Designing a minibinder for a COQ10 START domain protein

The target is a coenzyme Q-binding protein COQ10 START domain-containing protein from Rhodopila globiformis, possibly a single domain of it. Its site combines a largely hydrophobic helical surface with nearby strands and loops, and includes a few charged side chains.

Target sequence: MAQSAESFTGRDDMATYHAQVDLPYPPQQIFALVADIESYPQFLHHLASARIRRRKDNTLWVEQVVRLGFLRLKFSTRALLEPPTRLRVVCHDSLFGMFDQAWHFTPIASGGTRLGCHATYEVRSGLLRLGLGAALPEMLATTVKGFETRAGQLYGPAR

Starting binder, 73 residues: MTLEEILEYLKGKLKRNQKFYKWLVKSYKYKKKNGLMTKEDMEAGLDFMKRVKKNEKRLKRLIKEQIKKVEAQ

Backbone model:
Amino acid sequence: MAQSAESFTGRDDMATYHAQVDLPYPPQQIFALVADIESYPQFLHHLASARIRRRKDNTLWVEQVVRLGFLRLKFSTRALLEPPTRLRVVCHDSLFGMFDQAWHFTPIASGGTRLGCHATYEVRSGLLRLGLGAALPEMLATTVKGFETRAGQLYGPAR
Amino acid sequence: MTLEEILEYLKGKLKRNQKFYKWLVKSYKYKKKNGLMTKEDMEAGLDFMKRVKKNEKRLKRLIKEQIKKVEAQ
Repeated sequence: MAQSAESFTGRDDMATYHAQVDLPYPPQQIFALVADIESYPQFLHHLASARIRRRKDNTLWVEQVVRLGFLRLKFSTRALLEPPTRLRVVCHDSLFGMFDQAWHFTPIASGGTRLGCHATYEVRSGLLRLGLGAALPEMLATTVKGFETRAGQLYGPAR
Repeated sequence: MTLEEILEYLKGKLKRNQKFYKWLVKSYKYKKKNGLMTKEDMEAGLDFMKRVKKNEKRLKRLIKEQIKKVEAQ
């Protein structure tokens, strides 16, 4: 069962996003799904591409292209892996004043995983970036739902 | 935030949304005229412009509701 929310902190352009969903698969499997970043365009339609450009230790440097209607926005992130419990995504390019997203993979008694997402972000000024700020909550919610659906496809019983 | 501060915040968001919508429509028309979009891009673009306009209507409703709260305090 998925829960998501957006809140306003009282600062201009600053926003937060929280969501969680319980999945009936062990944390190692859910972590592997979320960490397989180059597969995202196969099931997350708002992503036109996702490429790992560099890997060192537990850090991935990722280049992504996001679809925003007819627009294409390129941005770079770093994914910090703490398998199997946490994955953090930070962005420091010109699109964001800050972007800090954390994925948590918490074991639950059933043998499954509580997949949690927390994001805090500030979109920089500029007309193109105004559209990104308005669209981000829906994109984040779609991403959470996409992982839930994909997990069922990869790990669920055959039909 | 006070009720008045919330109202000004919403008015600010509305103004930014309207400015973005105007820019988006102009950018779409330019790209269409110059053949810079696939059919898929054109369809996604029309849908996106509808969503941005729908958000403008939502913000106007929220502002109207917030004005009532300010007037009632």

The binder's first helix lies against target L127, L128, L130 and G131 and reaches target F8, F70 and L71. Its second helix meets target L68 and G69 and forms salt bridges with target R72 and E138. Every structure and outcome here is computed rather than measured. Each step changes the parent, the best design so far, and is judged against it. Residues belong to the binder unless marked as the target's.

1. Y9F and F20L alter first-helix residues that touch target F8 and target L127 and G131, respectively. Does the pair sacrifice predicted binding strength? Prediction: yes, strength is sacrificed, and the parent stays. The variant has no reliable placement on the target, so contacts cannot show whether the lost hydroxyl, the lost ring or their combination matters.

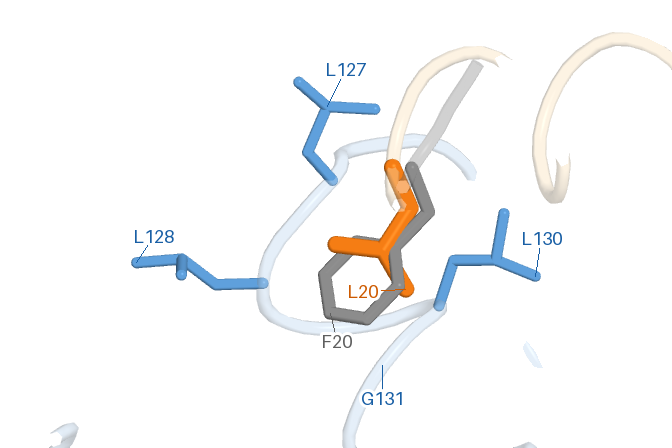
F20L beside target L127, L128, L130 and G131, with the old side chain gray, the new one orange and target residues blue. The close-ups each come from a single predicted structure, whose polar contacts are dashed; the description keeps to bonds found in a majority of the models.

2. F20L now comes with F48Y. F20 rests on target L127 and G131, and F48, in the second helix, on target L68 and G69. What verdict would you give this pair? Prediction: favourable; binding goes up, and this becomes the parent. The binder shifts, putting L20 on target A135 and Y48 on target G69. Y9 gains a hydrogen bond to target E6, K13 a salt bridge to target E138, and R16 a contact with target F8, while K19, S27 and A44 lose their packing. The new seating may explain the gain better than either side chain alone.

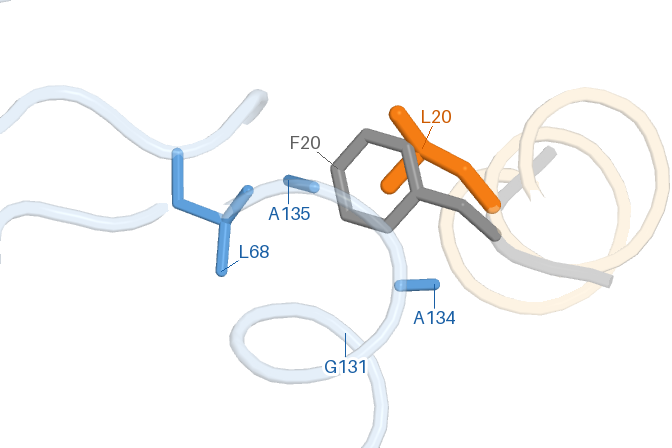
F20L near target L68, G131, A134 and A135, with the old binder laid onto the new pose.

3. M1Y changes a terminal residue with no lasting contact, while L24F and M49L change residues, one on each helix, that press on target F70. Which way does affinity shift? Prediction: sharply downward, so the parent stays. No dependable complex emerges; reshaping the packing around target F70 may be the cause.

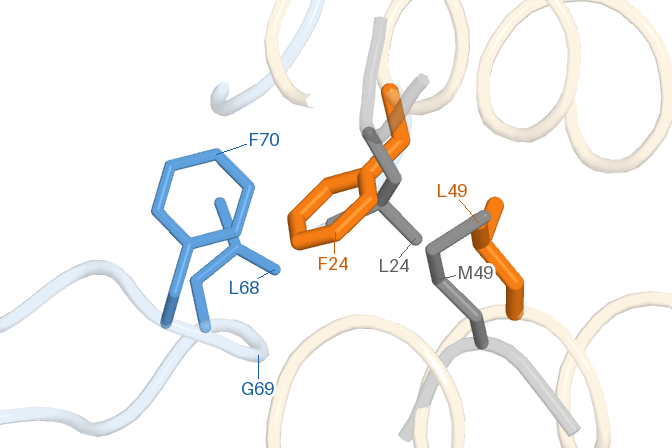
L24F and M49L beside target L68, G69 and F70.

4. Y9L, L20A and D41E replace the hydrogen-bond partner of target E6, the leucine on target A135 and the second-helix aspartate paired with target R72. Do they cost predicted strength? Prediction: yes, a great deal, and they are dropped. The binding position becomes uncertain. Alanine may be too short to fill the leucine's space, though the other changes could contribute.

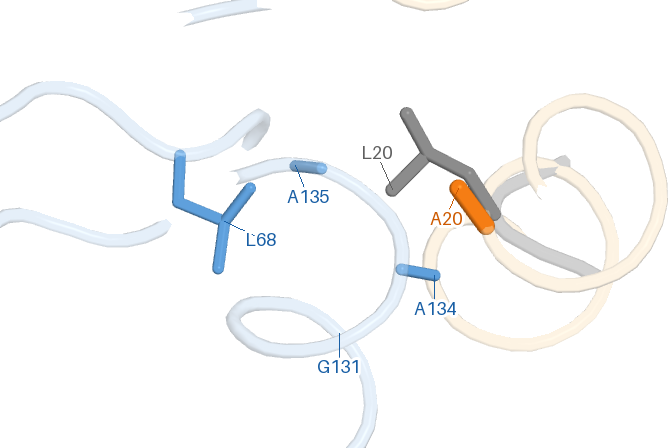
L20A overlaid on the parent's pose, near target L68, G131, A134 and A135.

5. L20Y and D41Y put tyrosines where the parent touches target A135 and pairs with target R72. How would you judge them? Prediction: strongly unfavourable; binding falls, and the parent stands. The model finds no convincing fit. A bulky polar ring may suit position 20 poorly, and position 41 also gives up its charge.

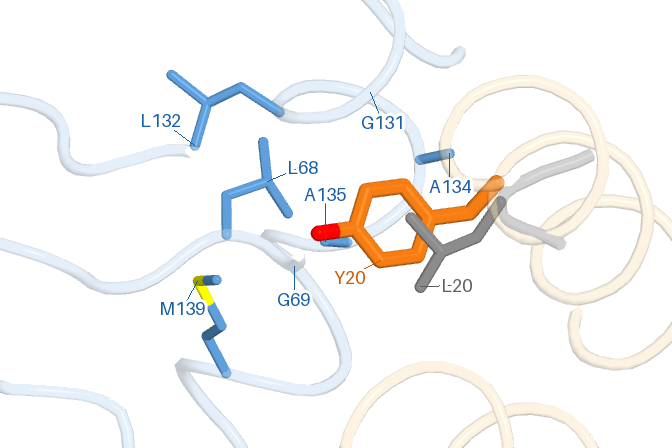
L20Y overlaid on the parent's pose, with target residues including L68, G131, A135 and M139.

6. Y9R, Y28D and G45A alter the tyrosine bonded to target E6, a first-helix tyrosine on target F70, and a second-helix glycine grazing target G69 and F70. Where does affinity go? Prediction: far down, and none is kept. With no trustworthy pose, one plausible reason is that aspartate puts a charge where an aromatic ring covered target F70.

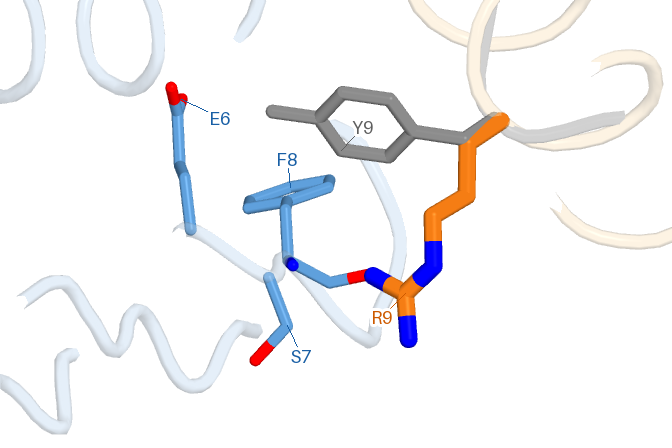
Y9R overlaid on the parent's pose, beside target E6, S7 and F8.

7. L20K, M42Y and Y48H affect the contact with target A135, a second-helix methionine just reaching target F70, and the ring on target G69. Is modelled strength sacrificed? Prediction: yes, heavily, and the parent remains. The variant cannot be placed with confidence. Burying lysine against a nonpolar patch is usually costly, but this step does not isolate that effect.

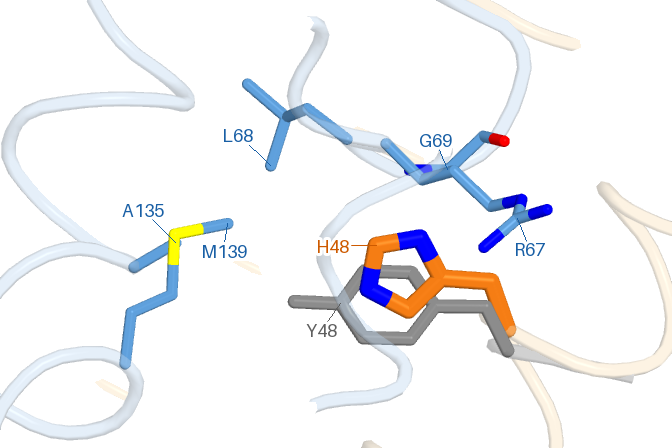
Y48H overlaid on the parent's pose, near target R67, L68, G69, A135 and M139.

8. R16K, L20N and E40M replace a first-helix arginine on target F8 and P137, the leucine on target A135, and a second-helix glutamate paired with target R72. What is your verdict? Prediction: very unfavourable; binding goes down, and the changes are discarded. No clear binding mode appears. Asparagine's polarity, the lost salt bridge and the loss of arginine's flat end could all contribute.

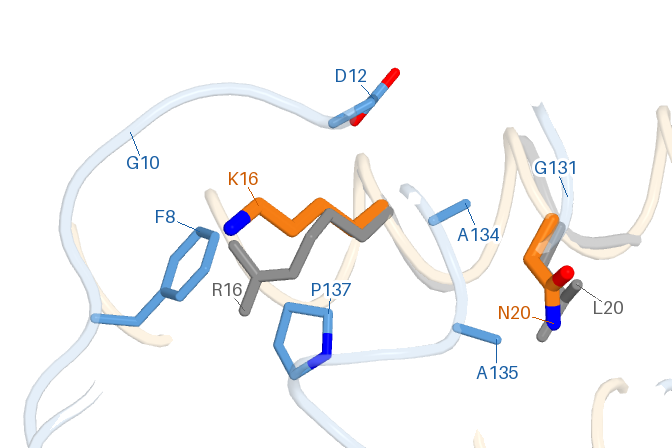
R16K and L20N overlaid on the parent's pose, with target residues including F8, A134, A135 and P137.

9. Y9F removes the hydroxyl from the tyrosine bonded to target E6, and M42E puts a charge at the fringe of target F70. In which direction does affinity move? Prediction: upward, giving a new parent. F9 still lies against target E6 without the hydrogen bond, and E42 only brushes target F70, so the contacts do not explain the gain. Y9F and F20L, which lose together in step 1, now coexist, suggesting that their effect depends on the surrounding sequence.

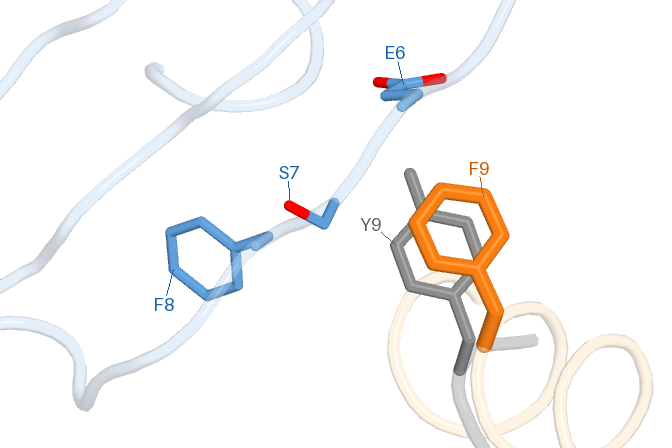
Y9F beside target E6, S7 and F8.

10. K13D reverses a first-helix charge that pairs with target E6 and E138, and L46V shortens a second-helix residue on target F70. Do they give up predicted strength? Prediction: yes, by a wide margin, and the parent stays. The complex is no longer reliably modelled. Aspartate probably repels the two glutamates, and valine may pack less well.

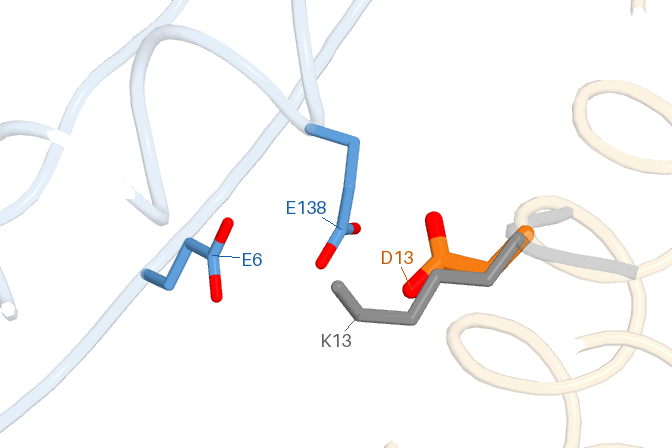
K13D overlaid on the parent's pose, with target E6 and E138.

11. D41T removes a salt bridge to target R72, and A44S adds a hydroxyl to a second-helix residue that skims target R67 and G69. What verdict do they earn? Prediction: favourable; binding rises, and both carry forward. T41 settles against target F70, while S44 hydrogen-bonds to target R72. The pair seems to add packing while giving that arginine a different partner.

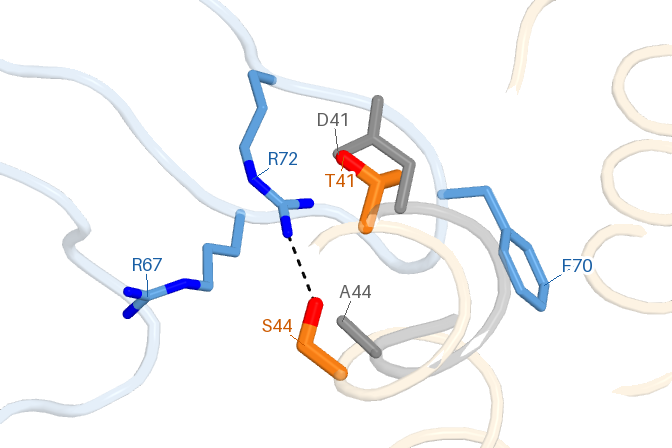
D41T and A44S beside target R67, F70 and R72.

12. L3N, K19I and K31R all lie in the first helix. L3 has no steady contact, K19 hardly reaches target A134, and K31 touches target F70 and L71 while hydrogen-bonding to the former's backbone. Which way does affinity turn? Prediction: upward, and this becomes the parent. I19 covers target L130 and A134, and R31 keeps only target L71. R16, L20 and W23 gain contacts with target A134, G131 and L128, respectively, while K13 loses its bridge to target E6 and T41 its packing on target F70. Fuller coverage of the hydrophobic helical surface plausibly outweighs the losses, though no single change can take credit.

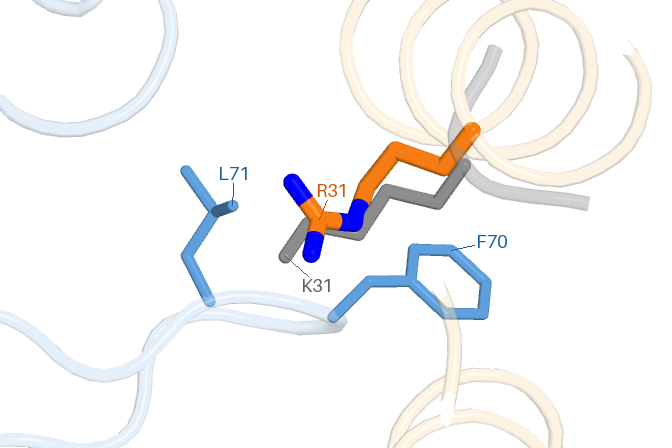
K31R beside target F70 and L71.

13. W23N replaces a first-helix tryptophan that touches target L68, L71, L128 and G131 and hydrogen-bonds to the backbone of target L127. E42V changes a residue at the edge of target F70. Is expected strength lost? Prediction: yes, a large amount, and neither is kept. No credible pose results. The likelier cause is that a small polar amide cannot replace tryptophan's broad nonpolar surface.

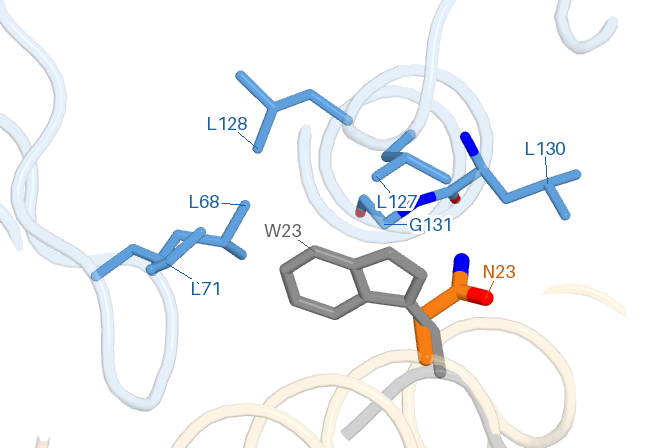
W23N overlaid on the parent's pose, with target residues including L68, L71, L127 and L128.

14. W23F puts a different ring among those same target leucines, and T41D restores aspartate where threonine lightly touches target G69, F70 and R72. How would you rate them? Prediction: unfavourable; binding goes down, and the parent holds. F23 keeps the hydrophobic contacts but lacks the backbone hydrogen bond. D41 regains its salt bridge to target R72, while S44 loses its bond to that arginine and L20 its contact with target G131. Either missing hydrogen bond could contribute.

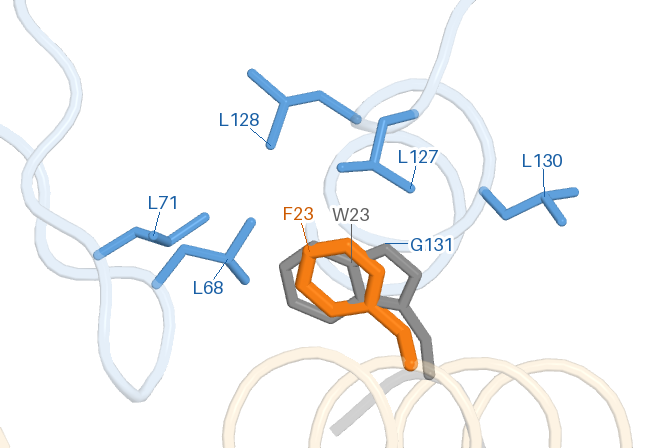
W23F among target L68, L71, L127, L128, L130 and G131.

15. F9V and Y48R replace the rings resting on target E6 and G69, respectively. Where do they take affinity? Prediction: steeply downward, so the parent stays. The binder's placement is doubtful. Valine may lack the reach, and arginine may suit the surface around target G69 less well than an uncharged ring.

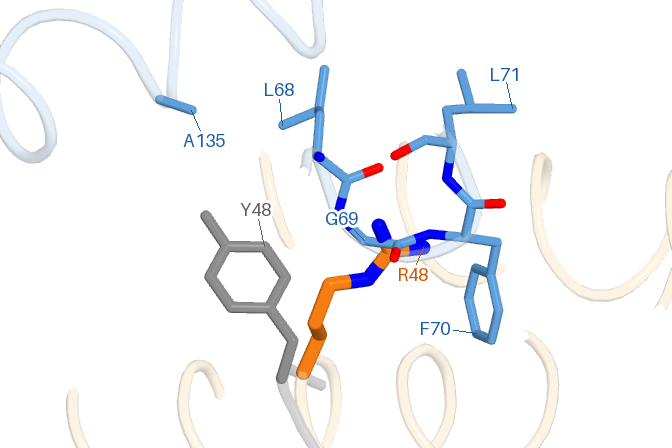
Y48R overlaid on the parent's pose, near target L68, G69, F70, L71 and A135.

16. L46F, Y48F and M49H change the second helix, where L46 and M49 touch target F70 and Y48 touches target G69. Do they sacrifice predicted strength? Prediction: yes, strength falls, and the parent is retained. F46 and F48 keep those contacts, and T41 gains one with target R72, but H49 has no steady partner. Losing methionine's packing on target F70 is a reasonable explanation, though it is not tested alone.

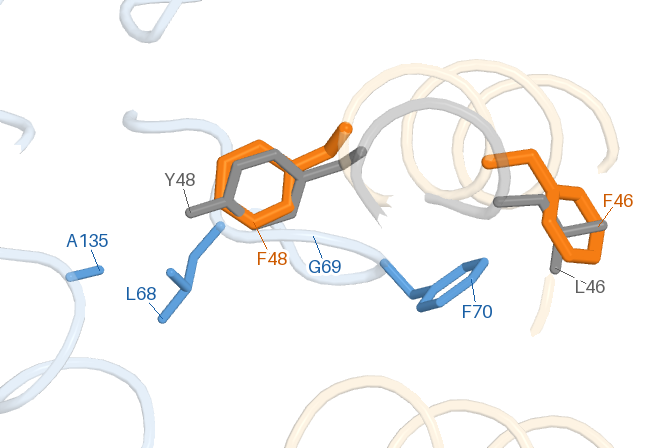
Y48F and L46F near target L68, G69, F70 and A135.

The best design comes from step 12 and is predicted to bind far better than the start, with a confidently modelled interface. It carries L3N, Y9F, K19I, F20L, K31R, D41T, M42E, A44S and F48Y.

Final sequence: MTNEEILEFLKGKLKRNQILYKWLVKSYKYRKKNGLMTKETEESGLDYMKRVKKNEKRLKRLIKEQIKKVEAQ

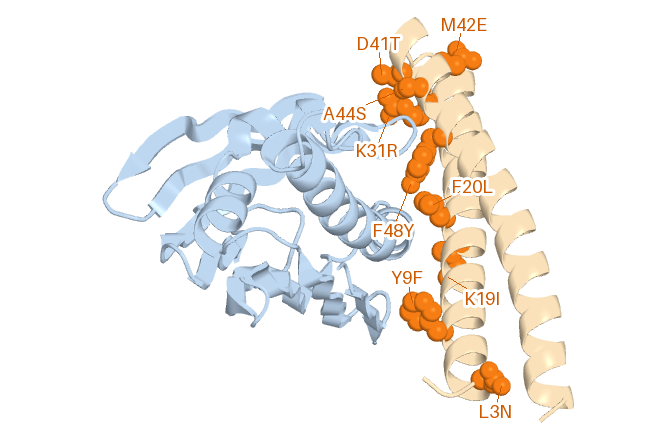
The final complex, with the target pale blue, the binder pale orange and side chains that differ from the start as orange spheres.

The predictions favour a binder that covers two neighbouring hydrophobic patches. Around the target's helical surface, they favour isoleucine at 19, leucine at 20 and tryptophan at 23, whose ring both packs among leucines and bonds to the backbone of target L127. Around target F70, they favour the nonpolar and aromatic set L24, Y28, M37, L46 and M49, with tyrosine at 48 over target G69 and R31 against target L71. At the edges, the preferred design has an aromatic ring at 9, a positive charge at 13 for target E138, arginine at 16 across target F8, A134 and P137, and a small hydrogen-bonding residue at 44 for target R72.

The predictions disfavour variants with tiny, polar or charged residues at 20, a smaller residue at 23, acids at 13 or 28, or no ring at 9 or 48. Because the changes come in groups, these preferences are inferences. They also suggest that an individual salt bridge or hydrogen bond can be given up, as at 41 and 9, when the surrounding packing holds.